Client: What kind of surface does our minibinder cover on its target, a Hint domain-containing protein from the Parcubacteria group? Here are the starting sequences.
Target: MKNYEQEKEPHFVDLFSPEMESRLRAEGKMYSRKIEPIRGAEHVTKPTIVETRLPDGTVESIEEAKAGDWIITGSKGERFVFTDKKFHDLYIADTLGGWIPRNRRVVALHNPFRKAVKIQAPWGTPEKLAYQEGSEKAIFVAEVAPDGTLTKDRYIIGDNEMLLNNYELIP
Starting binder: MLSRRERRVLRRVLRELRDYFRYQGSPPRASARLALDEVERERDGDGDSYRFRFRTRDGWRIDARLDDDTLTIRSRPLR

Folding the sequences together gives this model.
Amino acid sequence: MKNYEQEKEPHFVDLFSPEMESRLRAEGKMYSRKIEPIRGAEHVTKPTIVETRLPDGTVESIEEAKAGDWIITGSKGERFVFTDKKFHDLYIADTLGGWIPRNRRVVALHNPFRKAVKIQAPWGTPEKLAYQEGSEKAIFVAEVAPDGTLTKDRYIIGDNEMLLNNYELIP
Amino acid sequence: MLSRRERRVLRRVLRELRDYFRYQGSPPRASARLALDEVERERDGDGDSYRFRFRTRDGWRIDARLDDDTLTIRSRPLR
């Protein structure tokens, strides 16, 4: 059963291998993430309903924000829900009120394999696996902890244009 | 145009894409601006397989393939 899939499968890359860890650190470049500013954030104390639209324009789901979650109002008024952990991963309180994006750093490395690649994505679980694929122009990314170590959040960005749209090179 | 089953699967895919977009810098607003161009459903004898093709307003194609609970995401420019 694997013969057909092997013929069509991109090159699998283990971003946690010693080889890739070394390449990320030696050849990668540091960027800061461009996290979109928000108008406001509400820490939820009791279940609250937040409406979601599907891409075809219909209102198909109602998302419940649980106690402890955050309801975020984006710069264009859009509303969405983060868990407490995810909210604080991205935003920090401003001393003058409100919330500002954290300064999050990543290391980015252009795909050195000159072929399509596939990785295990950081949002998967053993029960619900997730993968990303990229072309030969893809960018491997690893997030950087405050102490300078590479975290387990490692993923692909589609190409250099997408990288520069969402990340800023740290000289 | 989507069947009820396709809409249920789509909702799941969109929830998972929120994590993908989070890693791309502007995930919630980007997901709200997706347009669904195609959906393909493949034989479900050994498990359900769905392919969703989206485009963003800023010129990207996002392909999401769901094979039996395994989600694979690929993005590329439309041009």
């Amino acid at each position: 059963m694997k013969n057909y899939e092997q013929e069509k499968e991109p090159h699998f890359v283990d971003l946690f291998s010693p080889e890739m860890e070394s390449r990320l650190r030696a050849e990668g470049k540091m960027y800061s993430r461009k996290i979109e500013p928000i108008r406001g954030a509400e820490h939820v104390t009791k279940p609250t309903i937040v409406e979601t639209r599907l891409p075809d324009g219909t209102v198909e789901s109602i998302e419940e924000a649980k106690a402890g979650d955050w309801i975020i109002t984006g710069s264009k008024g859009e509303r969405f829900v983060f868990t407490d952990k995810k909210f604080h991963d991205l935003y920090i309180a401003d001393t003058l009120g409100g919330w500002i994006p954290r300064n999050r750093r990543v290391v980015a490395l252009h795909n050195p394999f000159r072929k399509a690649v596939k990785i295990q994505a950081p949002w998967g679980t053993p029960e619900k696996l997730a993968y990303q694929e990229g072309s030969e122009k893809a960018i491997f990314v690893a997030e950087v902890a405050p102490d300078g170590t590479l975290t387990k959040d490692r993923y692909i960005i589609g190409d250099n244009e997408m990288l520069l749209n969402n990340y800023e090179l740290i000289p | 145009m989507l069947s009820r089953r396709e809409r249920r699967v789509l909702r799941r895919v969109l929830r998972e894409l929120r994590d993908y977009f989070r890693y791309q810098g502007s995930p919630p607003r980007a997901s709200a601006r997706l347009a669904l161009d195609e959906v393909e459903r493949e034989r479900d004898g050994d498990g359900d397989s769905y392919r969703f093709r989206f485009r963003t307003r800023d010129g990207w194609r996002i392909d999401a393939r769901l094979d039996d609970d395994t989600l694979t995401i690929r993005s590329r420019p439309l041009r």

Consultant: It covers a mixed surface. The target's Trp123, Pro122 and Tyr155 form an aromatic patch, and Phe80 and Phe82 offer a second greasy area. Around them lie charges of both signs: Lys76, Lys86 and Lys128 are basic, while Glu63, Glu133 and Glu161 are acidic. The binder lays its first helix across much of this, and its last strand pairs backbone to backbone with the target's Leu129, Tyr131 and Glu133. The poses and the rankings are both computed: every effect on binding I describe comes from a structure prediction model, and none from a laboratory test.

Client: I'll call the best design so far the parent sequence. The first design pairs two swaps, L34A and R79L. The binder's Leu34, in a loop, has no steady contact with the target, while Arg79, in the C-terminal loop, makes a salt bridge with the target's Glu161. Is this design worse at binding than the parent sequence?

Consultant: Yes, it is predicted to be far worse, so the parent stays as it is. The model no longer places the binder with confidence, so no new contacts can be read. Leucine cannot replace arginine's charge opposite Glu161, which may contribute, but the swaps came together and neither can be blamed alone.

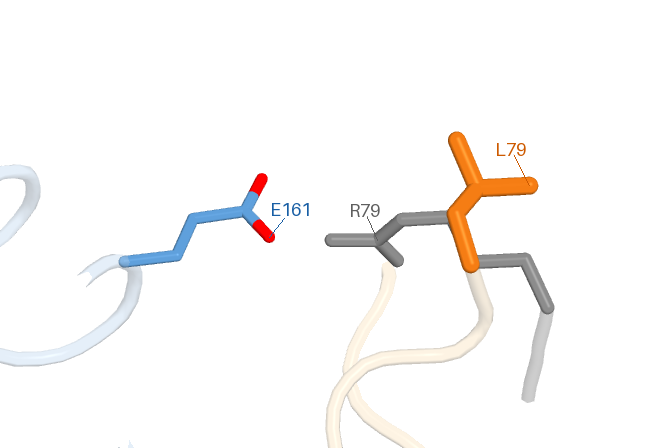
Close-up of R79L, with the old side chain in gray, the new one in orange and the target's Glu161 in blue. Here and below, any dashes link polar atoms that lie close in one sampled model; the text goes by what most predictions agree on, which may be fewer bonds.

Client: Next is R11K, on the first helix. Arg11 has no steady contact with the target. Which direction does the predicted affinity move?

Consultant: Nowhere much; the two are predicted to be comparable, and the parent is kept. Lys11 doesn't settle against the target either. The swap preserves the positive charge at a spot with no steady partner, which probably explains the small effect.

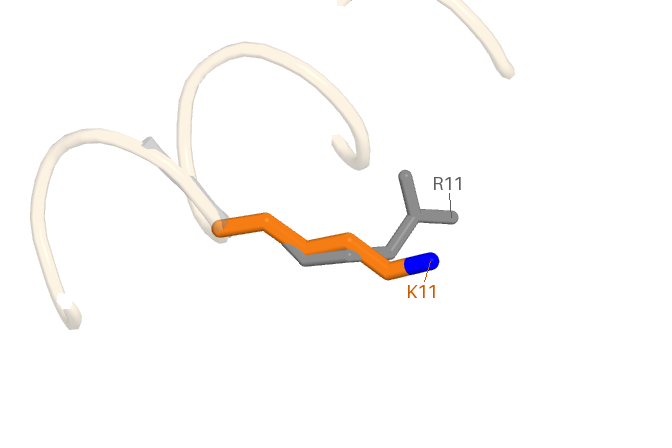
Close-up of R11K, with the old binder laid onto the new pose and no target residue close enough to be drawn.

Client: The next design carries Y20L, Q24R, G25W and S26R, running from the end of the first helix into the loop. Tyr20 packs against the target's Trp123 and Gln132, and Gln24 hydrogen-bonds to Asn166 through its backbone. Gly25 lies near the target's Arg33, and Ser26 near Lys34 and Glu36, both only marginally. Can this design out-bind the parent sequence?

Consultant: No, it falls far short in the predictions, and none of its swaps is carried forward. The binder has no reliable placement here. Y20L gives up an aromatic ring that faced Trp123, a plausible cost, but this design can't show which of the swaps does the damage.

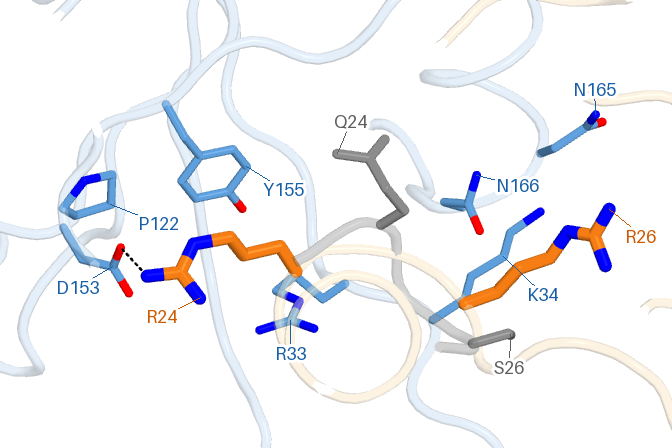
Close-up of Q24R and S26R, with the target's Arg33, Lys34, Pro122, Asp153, Tyr155, Asn165 and Asn166 drawn.

Client: Now a single swap, Y23F, near the end of the first helix. Tyr23 packs against the target's Pro122, Trp123, Asp153 and Tyr155. Its side chain hydrogen-bonds to Asp153, and its backbone to Tyr167. Is the Y23F design worse than the parent sequence?

Consultant: Yes, much worse by prediction, so Tyr23 stays. The model loses confidence in the whole pose. Phenylalanine keeps the ring but lacks the hydroxyl, so it cannot make the hydrogen bond to Asp153. That is the likely reason, since nothing else changed.

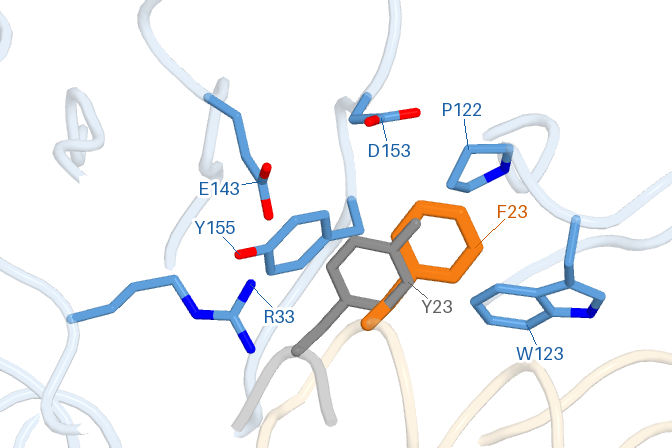
Close-up of Y23F, with the target's Arg33, Pro122, Trp123, Glu143, Asp153 and Tyr155 drawn.

Client: Beside it is Gln24, whose listed contact is still that backbone hydrogen bond to Asn166. With Q24E, which way does the affinity go?

Consultant: Downward, and by a large margin, according to the model; Gln24 is retained. Again there is no dependable pose to inspect. Glutamate is about the same size as glutamine but brings a negative charge, so this spot may not tolerate that charge. The old contact doesn't settle the matter, because it came from the backbone.

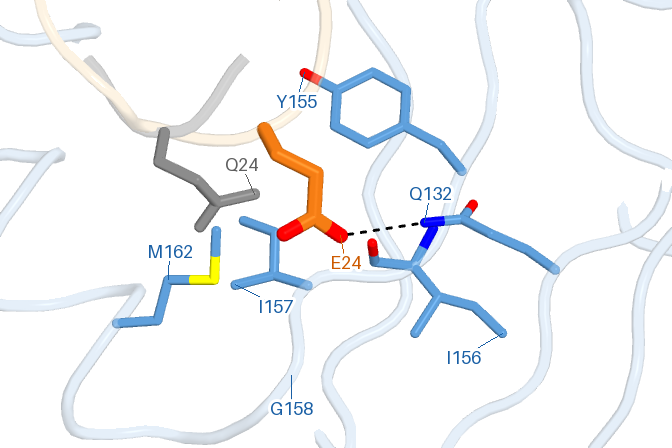
Close-up of Q24E, with the target's Gln132, Tyr155, Ile156, Ile157, Gly158 and Met162 drawn.

Client: The next design joins S26R, in the loop, with P28H, at the second helix. Ser26 only brushes the target's Lys34 and Glu36; Pro28 packs against Phe80 and Phe82. Can it out-bind the parent sequence?

Consultant: Yes, it is predicted to bind better, and with both swaps it becomes the new parent. The contacts don't explain why. Arg26 finds no steady partner, His28 packs against Phe80 but no longer Phe82, and Gln24 loses its backbone hydrogen bond to Asn166. The gain belongs to the pair, not to either swap.

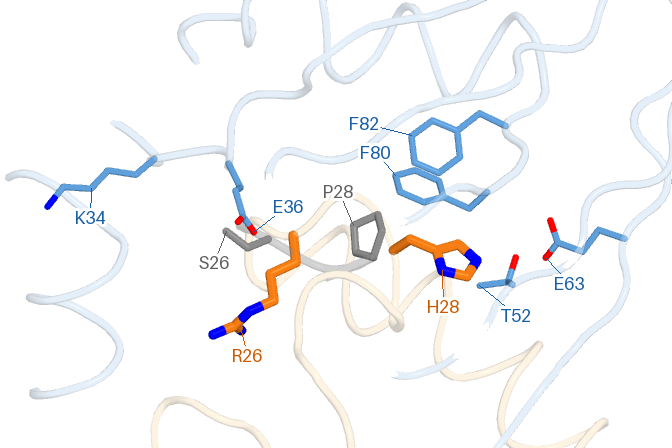
Close-up of S26R and P28H, with the target's Lys34, Glu36, Thr52, Glu63, Phe80 and Phe82 drawn.

Client: On that parent, the next design makes L14I, on the first helix, and L34E, in the loop. Neither leucine has a steady contact with the target. Is this one worse at binding?

Consultant: Yes, far worse as modelled, and the parent is unchanged. The binder's pose shifts. Ile14 comes close to the target's Leu54 and Glu60 without settling, Glu34 touches nothing steadily, and the binder's Arg29 gains a salt bridge with Glu63. These contacts don't account for so large a drop, and the swaps can't be separated.

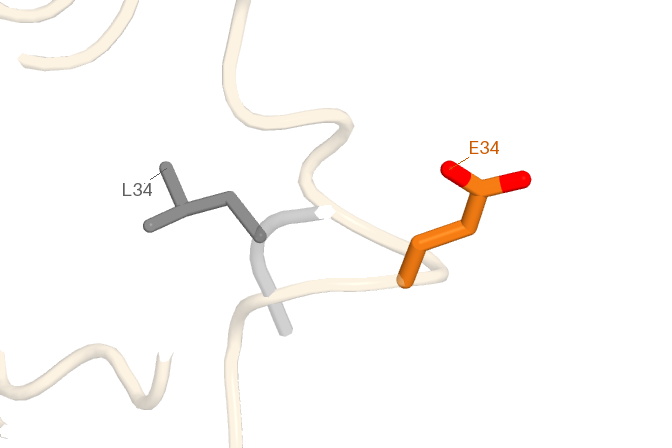
Close-up of L34E, with the old binder laid onto the new pose and no target residue close enough to be drawn.

Client: Then R22W, on the first helix. In the current parent, Arg22 hydrogen-bonds to the target's Arg33 through its backbone, packs against Lys86 and makes a salt bridge with Asp89. Where does the affinity move?

Consultant: Upward in the predictions, so Trp22 joins the parent sequence. It keeps the backbone hydrogen bond and now packs against the target's Arg33, Phe82 and Leu90. The likely reason is that a large aromatic side chain gains more from this partly greasy surface than the arginine did from its salt bridge. His28 also picks up Glu78, and Ile73 picks up Trp123.

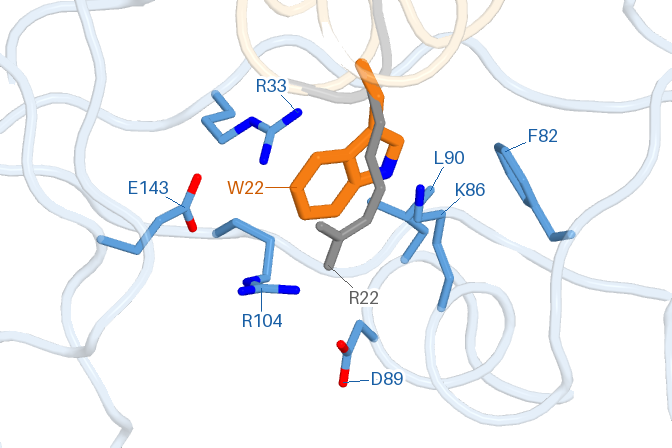
Close-up of R22W, with the target's Arg33, Phe82, Lys86, Asp89, Leu90, Arg104 and Glu143 drawn.

Client: The next design changes R33D, on the second helix, and L34I beside it. The binder's Arg33 barely reaches the target's Lys76, and Leu34 still has no steady contact. Can it out-bind the parent sequence?

Consultant: No, the model has it roughly tied, so neither swap is kept. Asp33 makes no steady contact, and Ile34 just reaches Pro55. Elsewhere, Arg11 gains a salt bridge with the target's Glu60 and Leu36 packs against Pro55, while His28 loses Glu78 and Ile73 loses Trp123. Those gains and losses may simply offset each other.

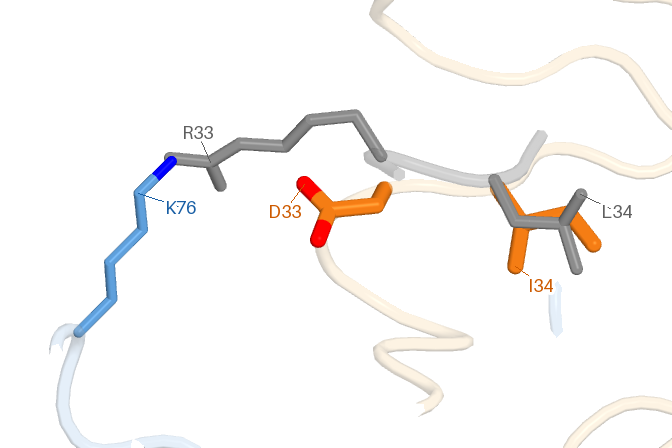
Close-up of R33D and L34I, with the target's Lys76 drawn.

Client: The following design combines D19R on the first helix, R29K and A30L on the second, and R61N on the third strand. Asp19 makes a salt bridge with the target's Lys86 and packs against Trp123; the other three have no steady contact. Is it worse than the parent sequence?

Consultant: Yes, predicted to be far worse, and all of it is dropped. Arg19 still packs against Trp123, but the salt bridge is gone and the pose shifts. Lys29 and Leu30 come near Phe80 without settling, and Asn61 touches nothing steadily. Putting a positive charge where a negative one faced Lys86 is a plausible cause, though the other swaps cloud it.

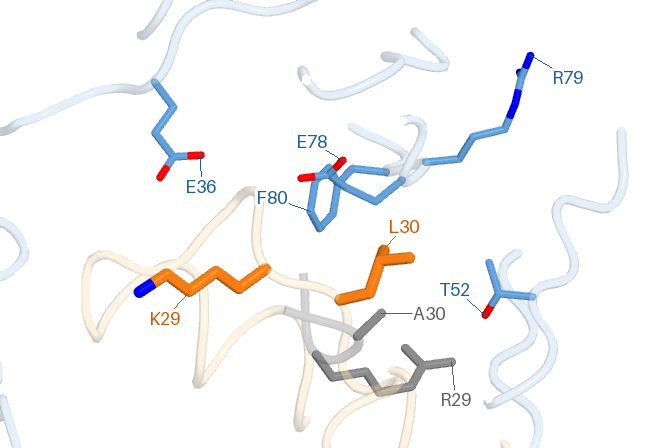
Close-up of R29K and A30L, with the old binder laid onto the new pose and the target's Glu36, Thr52, Glu78, Arg79 and Phe80 drawn.

Client: R74T comes next, on the last strand. Arg74 makes a salt bridge with the target's Glu7 and packs against Glu133. Which direction does the affinity take?

Consultant: Downward, to a plain but not drastic degree in the model, so Arg74 remains. Thr74 only skims Glu133. The probable reason is the lost positive charge between two acidic residues. Tyr20, Trp22 and His28 each lose a contact as well.

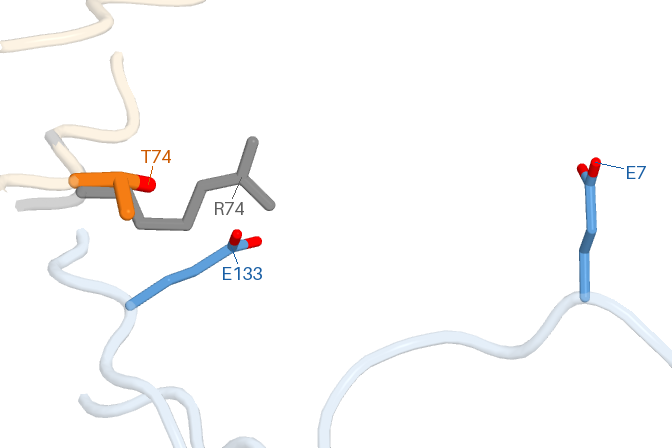
Close-up of R74T, with the target's Glu7 and Glu133 drawn.

Client: Now R29Q, on the second helix, where Arg29 has no steady contact. Can this design out-bind the parent sequence?

Consultant: No, it is expected to do about as well, and the parent stands. Gln29 finds no partner either, which fits the small effect. Around it, Trp22 stops packing against the target's Arg33, and Tyr23's backbone hydrogen bond moves from Tyr167 to Arg33.

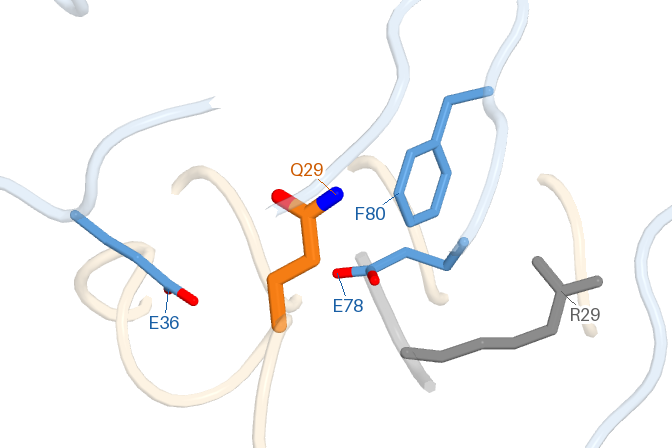
Close-up of R29Q, with the old binder laid onto the new pose and the target's Glu36, Glu78 and Phe80 drawn.

Client: Back to Gln24, this time with Q24R alone. In the current parent its side chain hydrogen-bonds to the backbone of the target's Ile156 and packs against Ile157 and Met162. Is the Q24R design worse?

Consultant: Yes, far worse by prediction, and glutamine stays. Arg24 still packs against Met162, but the hydrogen bond to Ile156 and the packing on Ile157 are gone. Glutamate also did badly here, so the position probably suits a neutral, polar side chain better than a charge of either sign.

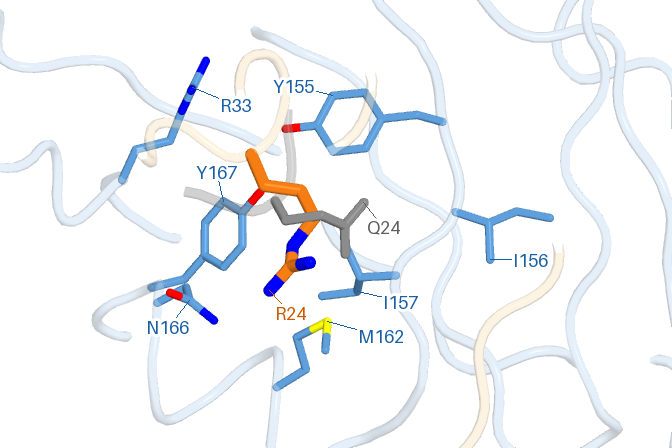
Close-up of Q24R, with the target's Arg33, Tyr155, Ile156, Ile157, Met162, Asn166 and Tyr167 drawn.

Client: The next design gathers E16D on the first helix, R29D and R33D on the second, and R74T on the last strand. Glu16 barely meets Trp123, Arg29 has no steady partner, the binder's Arg33 grazes Lys76, and Arg74 has its salt bridge with Glu7 and packing on Glu133. Where does the affinity go?

Consultant: Upward, the model says, and all four swaps enter the parent sequence. Asp16 hydrogen-bonds to Trp123. Asp29 packs against Gly74, Lys76 and Phe80, and its side chain hydrogen-bonds to the backbone of Ser75 and Lys76. Asp33 forms a salt bridge with Lys76, and Thr74 hydrogen-bonds to Glu133. Negative charge near Lys76 is a likely help, but the gain is shared. R74T alone was predicted to hurt, so its partners may be compensating for it.

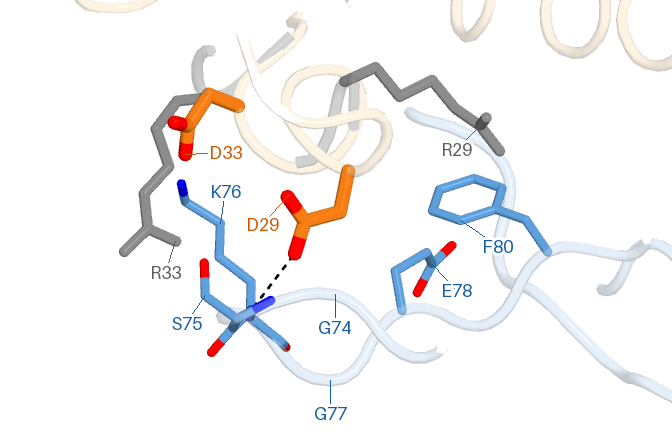
Close-up of R29D and R33D, with the old binder laid onto the new pose and the target's Gly74, Ser75, Lys76, Gly77, Glu78 and Phe80 drawn.

Client: From there, A30L on the second helix. Ala30 has no steady contact. Can it out-bind the parent sequence?

Consultant: No, it comes out level in the predictions, and Ala30 is kept. Leu30 does pack against Phe80, as a larger greasy side chain might. But Arg7 and Leu10 lose Leu54 and Leu14 loses Pro55, while Leu10 gains Val59 and Ala32 gains Lys76, so the benefit may be cancelled.

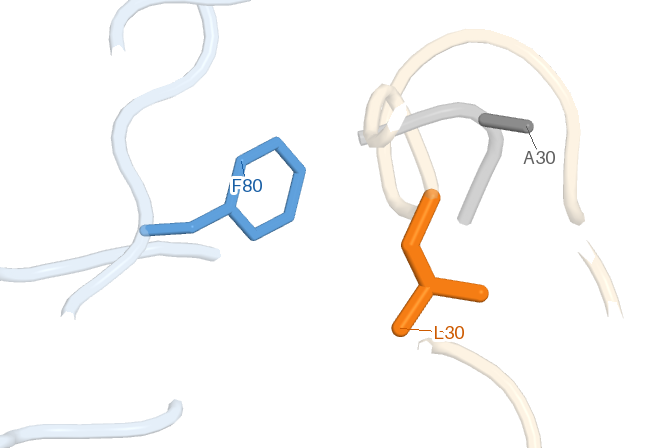
Close-up of A30L, with the old binder laid onto the new pose and the target's Phe80 drawn.

Client: V9A is next, on the first helix, where Val9 has no steady contact with the target. Is this design worse at binding?

Consultant: No, it is predicted to be better, and Ala9 goes into the parent. Ala9 touches nothing steadily itself, so any benefit is indirect. Arg12's side chain now hydrogen-bonds to the backbone of Lys128 and Leu129, which may help, and Leu10 moves from Leu54 to Val59. Arg7 and Leu14 lose packing, so the explanation is only partial.

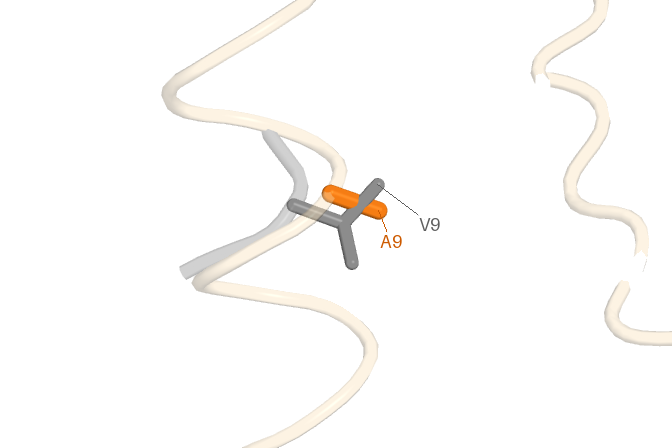
Close-up of V9A, with no target residue close enough to be drawn.

Client: And D33G, on the second helix? Asp33 packs against the target's Lys76 and makes a salt bridge with it. Which way does the affinity move?

Consultant: Downward, plainly, in the computed ranking, so Asp33 stays. Gly33 has no steady contact, and Asp29 loses Gly74, Phe80 and its hydrogen bond to the backbone of Ser75. Trp22 does gain Phe82. The likely cause is the loss of the negative charge opposite Lys76.

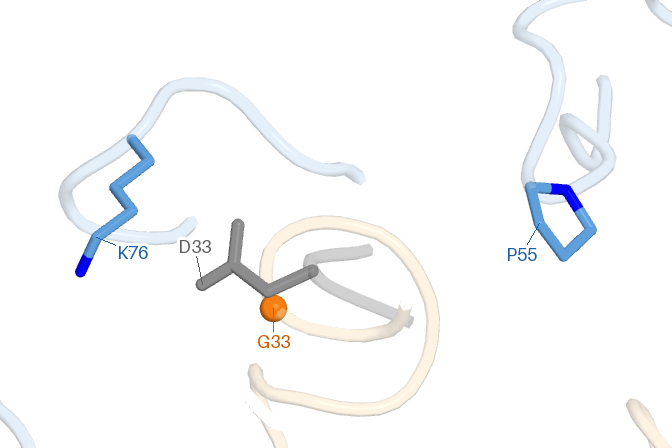
Close-up of D33G, with the target's Pro55 and Lys76 drawn.

Client: So which design is the best overall?

Consultant: The parent that took in V9A. It carries V9A, E16D, R22W, S26R, P28H, R29D, R33D and R74T, and it is predicted to bind far better than the starting design, with a confidently modelled interface.
Final binder: MLSRRERRALRRVLRDLRDYFWYQGRPHDASADLALDEVERERDGDGDSYRFRFRTRDGWRIDARLDDDTLTITSRPLR

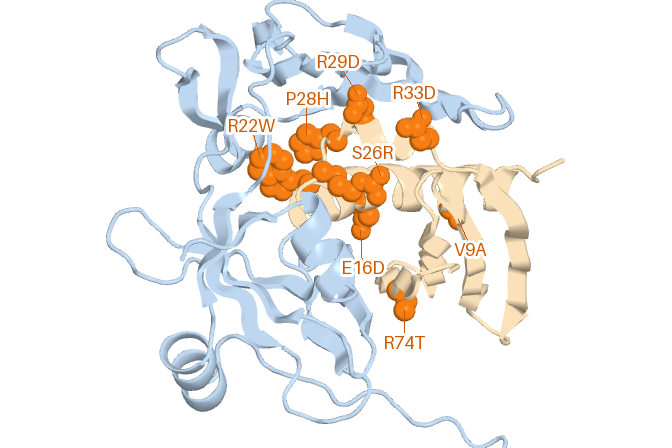
The whole final complex, with the target in pale blue, the binder in pale orange and the side chains that differ from the start as orange spheres.

Client: What does this target want from a binder, then?

Consultant: The predictions favor a first helix that ends in a precise fit. Position 23 needs tyrosine, with both its ring and its hydroxyl, against Trp123, Tyr155 and Asp153. Position 24 needs a neutral, polar glutamine; glutamate and arginine were each predicted to be far worse. Position 22 favors a large aromatic such as tryptophan, packing near Arg33 and Leu90.

Lys76 calls for a negative charge. Aspartate at 33 has the clearest support, because removing it alone was predicted to hurt, although it showed no benefit when first tried alongside L34I. Aspartate at 29 makes good modelled contacts but arrived in a group, and glutamine there changed little. Aspartate at 19, facing Lys86, also looks worth keeping, though its reversal was never tested alone.

On the last strand, the backbone pairing with Tyr131 and Glu133 runs through every confident pose, but no swap tested Leu71 or Ile73. Position 74 is unsettled: threonine alone was predicted to cost affinity, yet it sits in the best design.

What to avoid, on this evidence, is a charge at 24, the loss of the hydroxyl at 23, or the loss of the acid at 33. Be wary too of the pairs L34A with R79L and L14I with L34E, whose large predicted losses remain unexplained. Finally, a residue that touches nothing can still matter, as V9A suggests.